Scientist: The target is a PAS domain S-box protein from Clostridia, possibly just one domain of it: MLYEKLDRGVVFQDAGERILAANPAAEKILGFDEEKLLGHTFGDLQLKSLKKESSIEDKENSILVTRIFNSQKGVDLWIKARWEPILRQGDGTPHAFCIFLEDITERKRIEQELKEKFLAVELEREI

The starting design is a helical minibinder: NEEEEEIEALEEEEERIKKKLKIARKEIMEFLVKLAEEENREEVKEIKESEEFQKVFDRVAELNRELRRVKEEIKRRKKQ

Predicted complex (target, then binder):
Amino acid sequence: MLYEKLDRGVVFQDAGERILAANPAAEKILGFDEEKLLGHTFGDLQLKSLKKESSIEDKENSILVTRIFNSQKGVDLWIKARWEPILRQGDGTPHAFCIFLEDITERKRIEQELKEKFLAVELEREI
Amino acid sequence: NEEEEEIEALEEEEERIKKKLKIARKEIMEFLVKLAEEENREEVKEIKESEEFQKVFDRVAELNRELRRVKEEIKRRKKQ
């Protein structure tokens, strides 16, 4: 499967959190062309909510659900971000990160709609 | 003049590095897609620790450092 067809955003960062690569899905989710992403951090791009917590060094997935503003779309998006640290052999310090981004805005909207319908049904039950 | 020829040579080097980076970024992205889709944590670890992945990662990192160096040298020369 070609990385350009992946629905999930993929961002690759160095140890300084500078973006080294991003796929087209990441560009659409983040609201920046690859040229504007490359060489920058999320902090540089006013996407500080996607900045990795400095204390996360677990082997397990580091997952964050947050909101970002997508300036190309003019709306806020709910984002699920997952970090995969890349460790050099024999070194406990990550020297790169791979970040997977999923736009979960529609999922959040559907969940809220179902919750509201459930509550409406419960309110209509008089017995 | 000689200064202009040196800047032009650096700009050609910049373009050559960008072409190599475009290829290397496609290569690293193939591994990253596998990581994105793999749910088995032992398989994720194997991919991340593979010699092939580490080589491509090192290649991307090296090319980015070279590109940054060349870009800064061009900028420095144009300021003088």

Where does it sit?

Colleague: Against the target's strands, around Val10, Phe12, Leu20, Ile86 and Phe100, with Arg82 and Glu84 alongside. Nothing here is measured in a lab; the structures and every outcome are computed predictions.

Scientist: What about the binder mutations glutamate 37 to leucine, in helix 1, and lysine 48 to arginine, in helix 2?

Colleague: The mutant ranks worse, with no reliable pose. Glu37 has no steady partner, but Lys48 salt-bridges to target Glu84 and hydrogen-bonds to Pro85's backbone. Arginine keeps the charge, though perhaps not the fit.

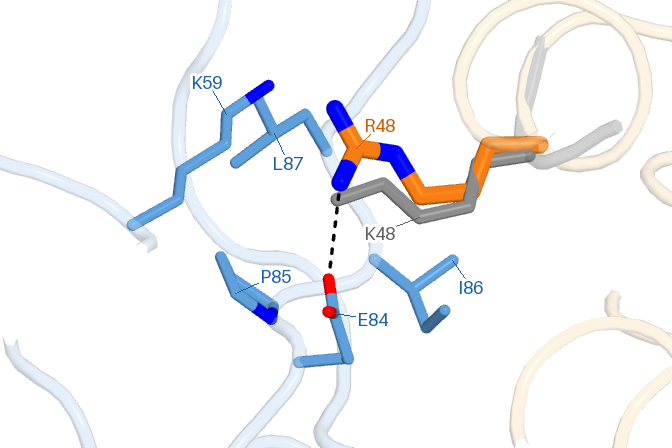
Lysine 48 to arginine near target Glu84, Pro85 and Ile86, with the old side chain gray, the new orange and target residues blue. Each close-up shows one of several predicted models, with close polar atoms joined by dashes; the text goes by what most predictions agree on, which may be fewer bonds.

Scientist: Leucine 35 to glutamate, in helix 1, with glutamate 49 to phenylalanine, in helix 2?

Colleague: Far worse, and the binder's placement becomes uncertain. Glu49 only grazes the target, whereas Leu35 rests against target Phe100, where a charge is probably costly to bury.

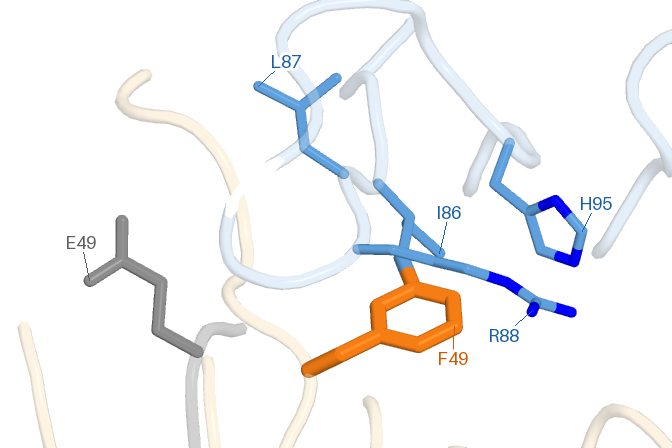
Glutamate 49 to phenylalanine near target Ile86, Leu87, Arg88 and His95.

Scientist: Alanine 36 to phenylalanine, in helix 1, and arginine 41 to aspartate, in helix 2?

Colleague: This ranks worse, without a dependable pose. Ala36 lies against target Phe100, possibly leaving little room for a ring. Aspartate would replace Arg41's salt bridge to target Glu84 with like charges.

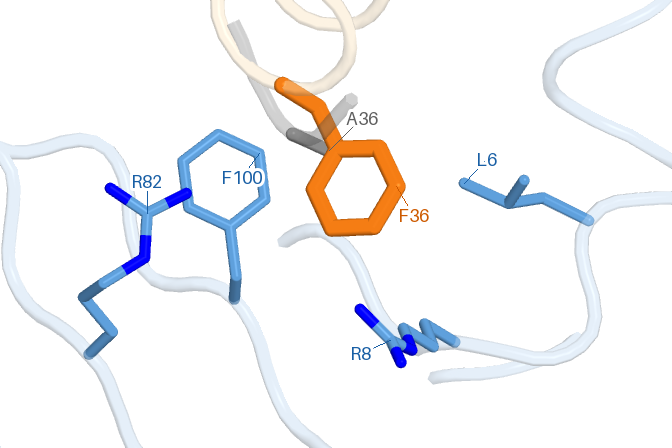
Alanine 36 to phenylalanine near target Arg8, Arg82 and Phe100.

Scientist: Leucine 35 to arginine with lysine 48 to glutamate?

Colleague: It ranks far worse, and no clear pose emerges. One mutation puts a charge by target Phe100, and the other faces target Glu84 with another acid. Either could be responsible.

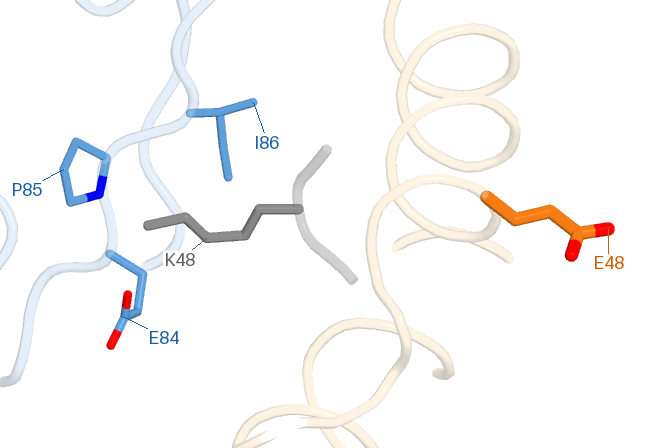
Lysine 48 to glutamate, laid onto the earlier pose, near target Glu84, Pro85 and Ile86.

Scientist: In helix 1, arginine 25 to glutamate and alanine 36 to threonine?

Colleague: Far worse, again with uncertain placement. Arg25 lies against target Ala21 and Leu38, which shorter glutamate may cover poorly. Branched threonine may crowd Ala36's spot and suits a helix less well.

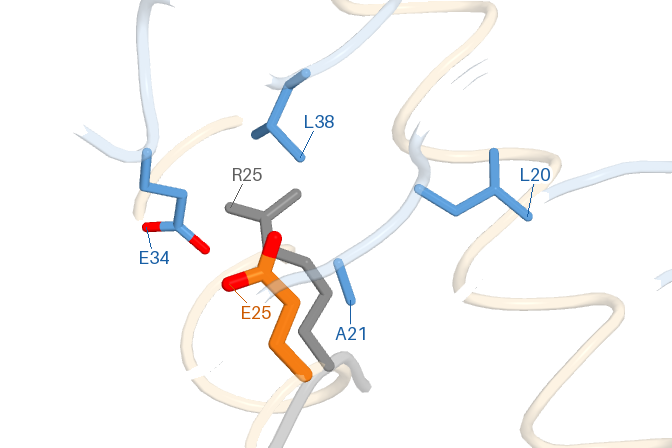
Arginine 25 to glutamate near target Ala21, Glu34 and Leu38.

Scientist: In helix 3, valine 60 to methionine and lysine 71 to glutamine?

Colleague: This mutant ranks better and becomes the current lead. Like valine, Met60 touches target Leu20, and its longer, flexible chain may fit more closely, although binder Asn64 loses that contact. Position 71 has no steady partner either way, but the two effects aren't separated.

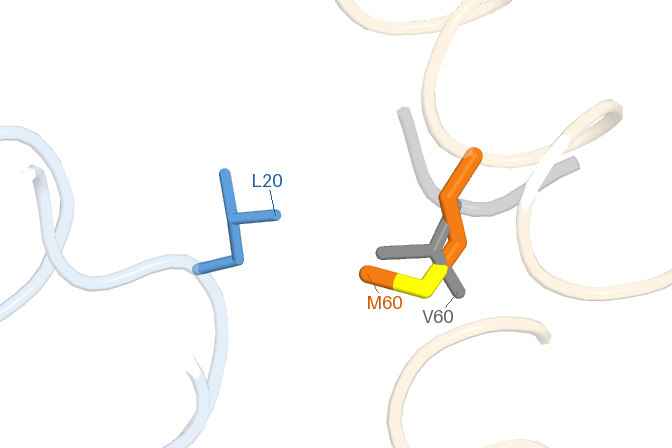
Valine 60 to methionine beside target Leu20.

Scientist: Arginine 25 to phenylalanine with leucine 32 to valine, both in helix 1?

Colleague: The pair ranks worse than the current lead, and the pose shifts. Position 25 gives up target Ala21, Leu38 and a salt bridge to Glu34 for Ala22 and Asn23. Val32 keeps target Val10 and Phe12 but trades Cys98 for Phe100. Binder Met29 also loses contacts, suggesting a poorer seat for this helix.

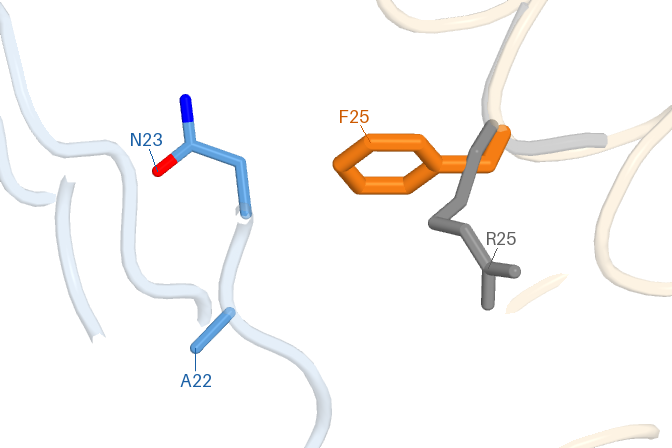
Arginine 25 to phenylalanine near target Ala22 and Asn23, with the old binder laid onto the new pose.

Scientist: Arginine 41 to asparagine, plus phenylalanine 57 to methionine in helix 3?

Colleague: That ranks worse. Asn41 loses arginine's salt bridges to target Glu60 and Glu84. Met57 keeps target Phe12 and His95 and exchanges Ala96 for Ile86, but may fill the space less well than a flat ring.

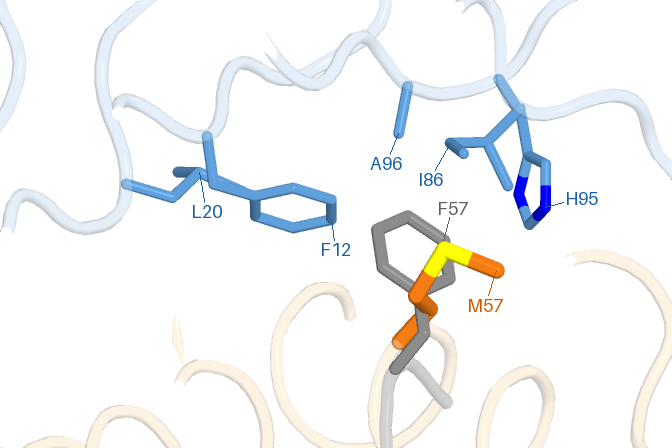
Phenylalanine 57 to methionine near target Phe12, Ile86, His95 and Ala96.

Scientist: In helix 2, valine 44 to glutamine and lysine 48 to leucine?

Colleague: Together they rank better, giving a new current lead with a shifted pose. Val44 only brushes target Glu84, while Gln44 hydrogen-bonds to Arg82 and meets Phe100. Leu48 sacrifices lysine's polar bonds and nestles against target Glu84, Ile86 and Cys98. Longer reach at 44 and nonpolar packing at 48 may both help.

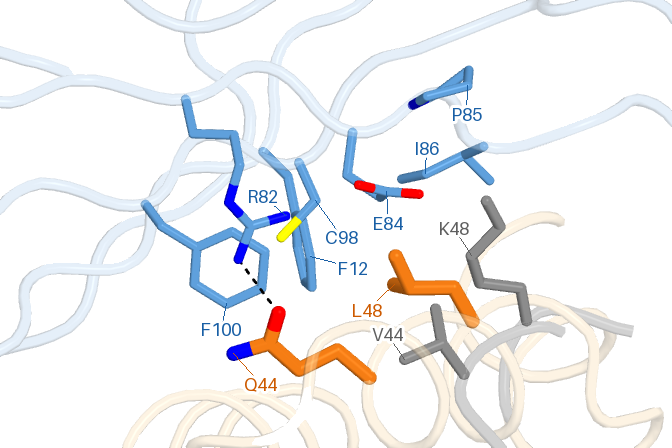
Valine 44 to glutamine and lysine 48 to leucine near target Arg82, Glu84, Ile86, Cys98 and Phe100.

Scientist: Arginine 41 to phenylalanine, and phenylalanine 53 to valine in helix 3?

Colleague: The ranking is far worse. Phe41 still touches target Arg82 but cannot form the salt bridge to Glu84. Phe53 spans target Phe12 and Ile86, whereas valine reaches only Phe12, probably leaving a gap.

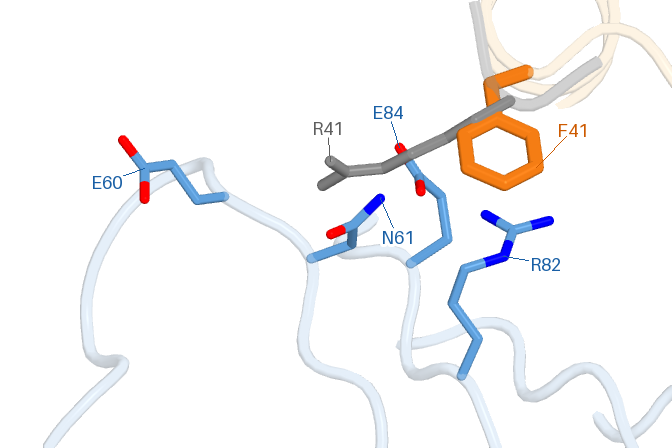
Arginine 41 to phenylalanine near target Glu60, Arg82 and Glu84.

Scientist: Glutamate 37 to serine, with glutamate 39 to arginine in the following loop?

Colleague: It ranks about the same, so the current lead stays. Both glutamates merely skim target Arg8, as does Ser37. Arg39 brings a like charge near it, apparently tolerated at this edge.

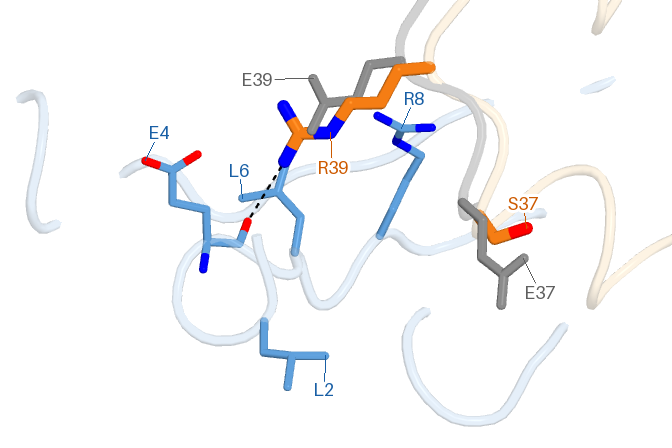
Glutamate 37 to serine and glutamate 39 to arginine near target Leu2 and Arg8.

Scientist: Leucine 35 to glutamate, now with glutamine 54 to proline in helix 3?

Colleague: This comes out far worse. Leu35 covers target Val10, Phe12 and Phe100, and glutamate holds none of them. Proline removes Gln54's hydrogen bond to the backbone of target Leu87 and may distort the helix.

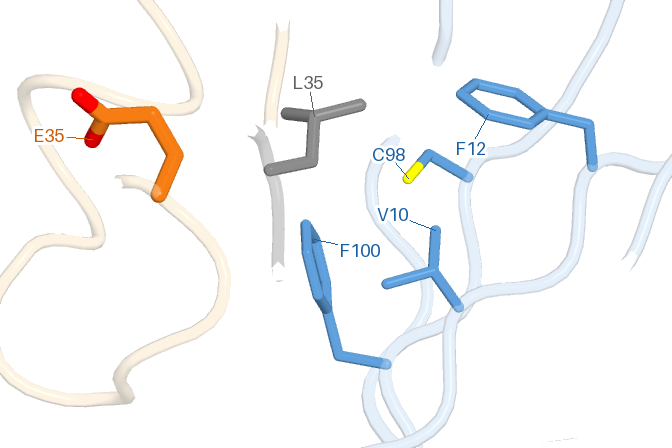
Leucine 35 to glutamate near target Val10, Phe12 and Phe100.

Scientist: Leucine 32 to tryptophan, with arginine 68 to glutamate in helix 3?

Colleague: The mutant ranks far worse. Trp32 retains target Phe12, Ala22 and Asn23 but loses Val10, and may be too bulky. Glu68 removes a like charge near target Arg18 without gaining a partner. These modest contact changes don't fully explain the drop.

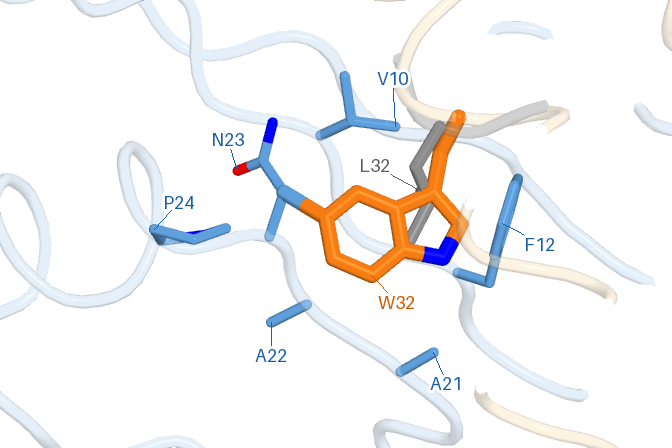
Leucine 32 to tryptophan near target Val10, Phe12, Ala22 and Asn23.

Scientist: In helix 2, lysine 45 to leucine and leucine 48 back to lysine?

Colleague: Far worse than the current lead. Lys48 recovers its bonds to target Glu84 and Pro85 but loses Cys98, and position 45 lets go of Glu84. Helix 1 contacts change too. Packing at 48 may be worth more than the salt bridge, though the mutation at 45 clouds that inference.

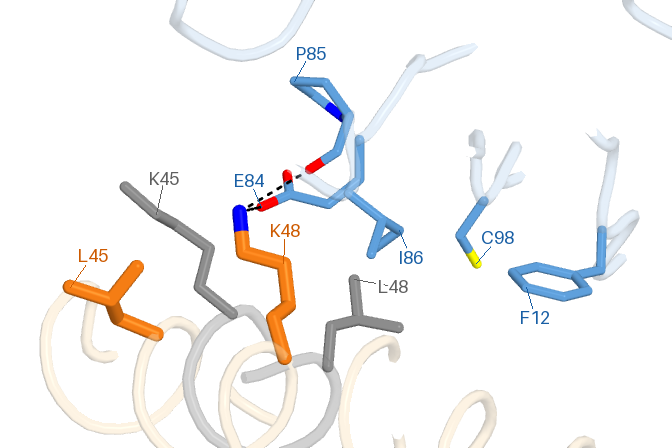
Lysine 45 to leucine and leucine 48 to lysine near target Glu84, Pro85, Ile86 and Cys98.

Scientist: Glutamine 44 to methionine and phenylalanine 57 to tyrosine?

Colleague: They rank worse. Met44 lies against target Arg82, Glu84 and Phe100 but lacks glutamine's hydrogen bond. Tyr57 gains one to target Gln13's backbone while losing Phe12 and Ala96, so its hydroxyl may pull the ring out of place.

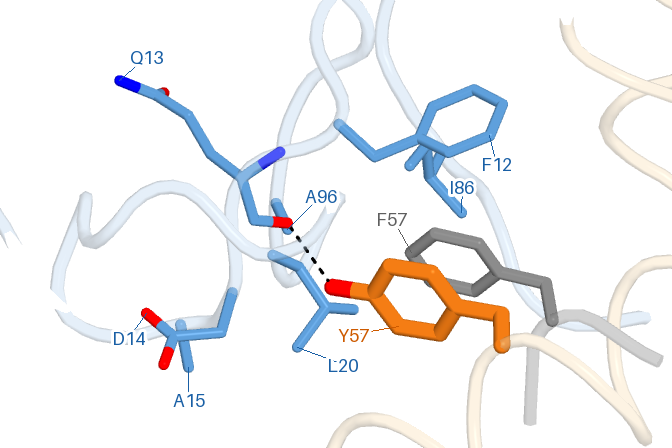
Phenylalanine 57 to tyrosine near target Phe12, Gln13, Leu20, Ile86 and Ala96.

Scientist: Glutamate 38 to glutamine, in the loop, and aspartate 58 to glutamine, in helix 3?

Colleague: The ranking is essentially unchanged, and the current lead stands. Position 38 hydrogen-bonds to target Arg8 through its own backbone, which glutamine preserves. Position 58 hardly reaches the target either way.

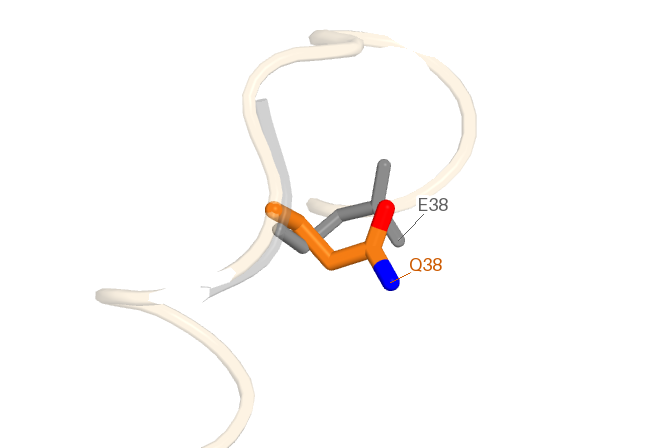
Glutamate 38 to glutamine, with no target residue close enough to be drawn.

Scientist: Which design is best overall?

Colleague: The one carrying valine 44 to glutamine, lysine 48 to leucine, valine 60 to methionine and lysine 71 to glutamine. It ranks far better than the start, with a confidently predicted interface: NEEEEEIEALEEEEERIKKKLKIARKEIMEFLVKLAEEENREEQKEILESEEFQKVFDRMAELNRELRRVQEEIKRRKKQ

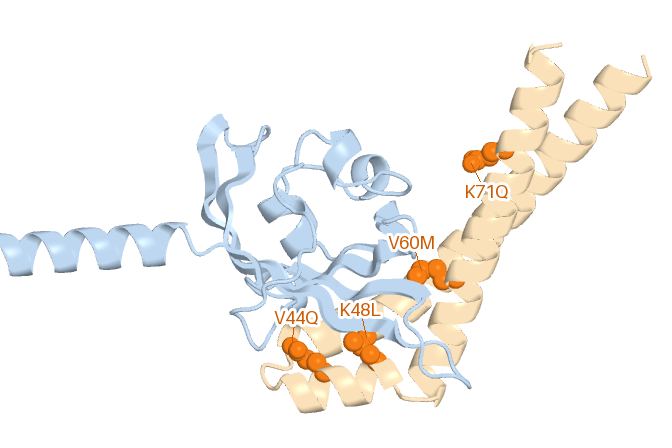
The final complex, target pale blue and binder pale orange, with side chains that differ from the start as orange spheres.

Scientist: What does this target want from a binder?

Colleague: The predictions favor a well-fitted nonpolar core. Binder Leu32 and Leu35 cover target Val10 and Phe12, with Leu35 also reaching Phe100. Phe53 and Phe57 span target Phe12 and Ile86, Leu48 meets Ile86 and Cys98, and Met60 rests on Leu20. Around these, the favored polar residues are Arg41 for target Glu84 and Gln44 for Arg82, while the binder's edge at 37 to 39 and 58 appears forgiving.

Since the mutations come in pairs, individual credit is uncertain. Still, the predictions argue against charge at 35, larger side chains at 36, resizing Leu32, replacing either core phenylalanine or the arginines at 25 and 41, and proline in helix 3.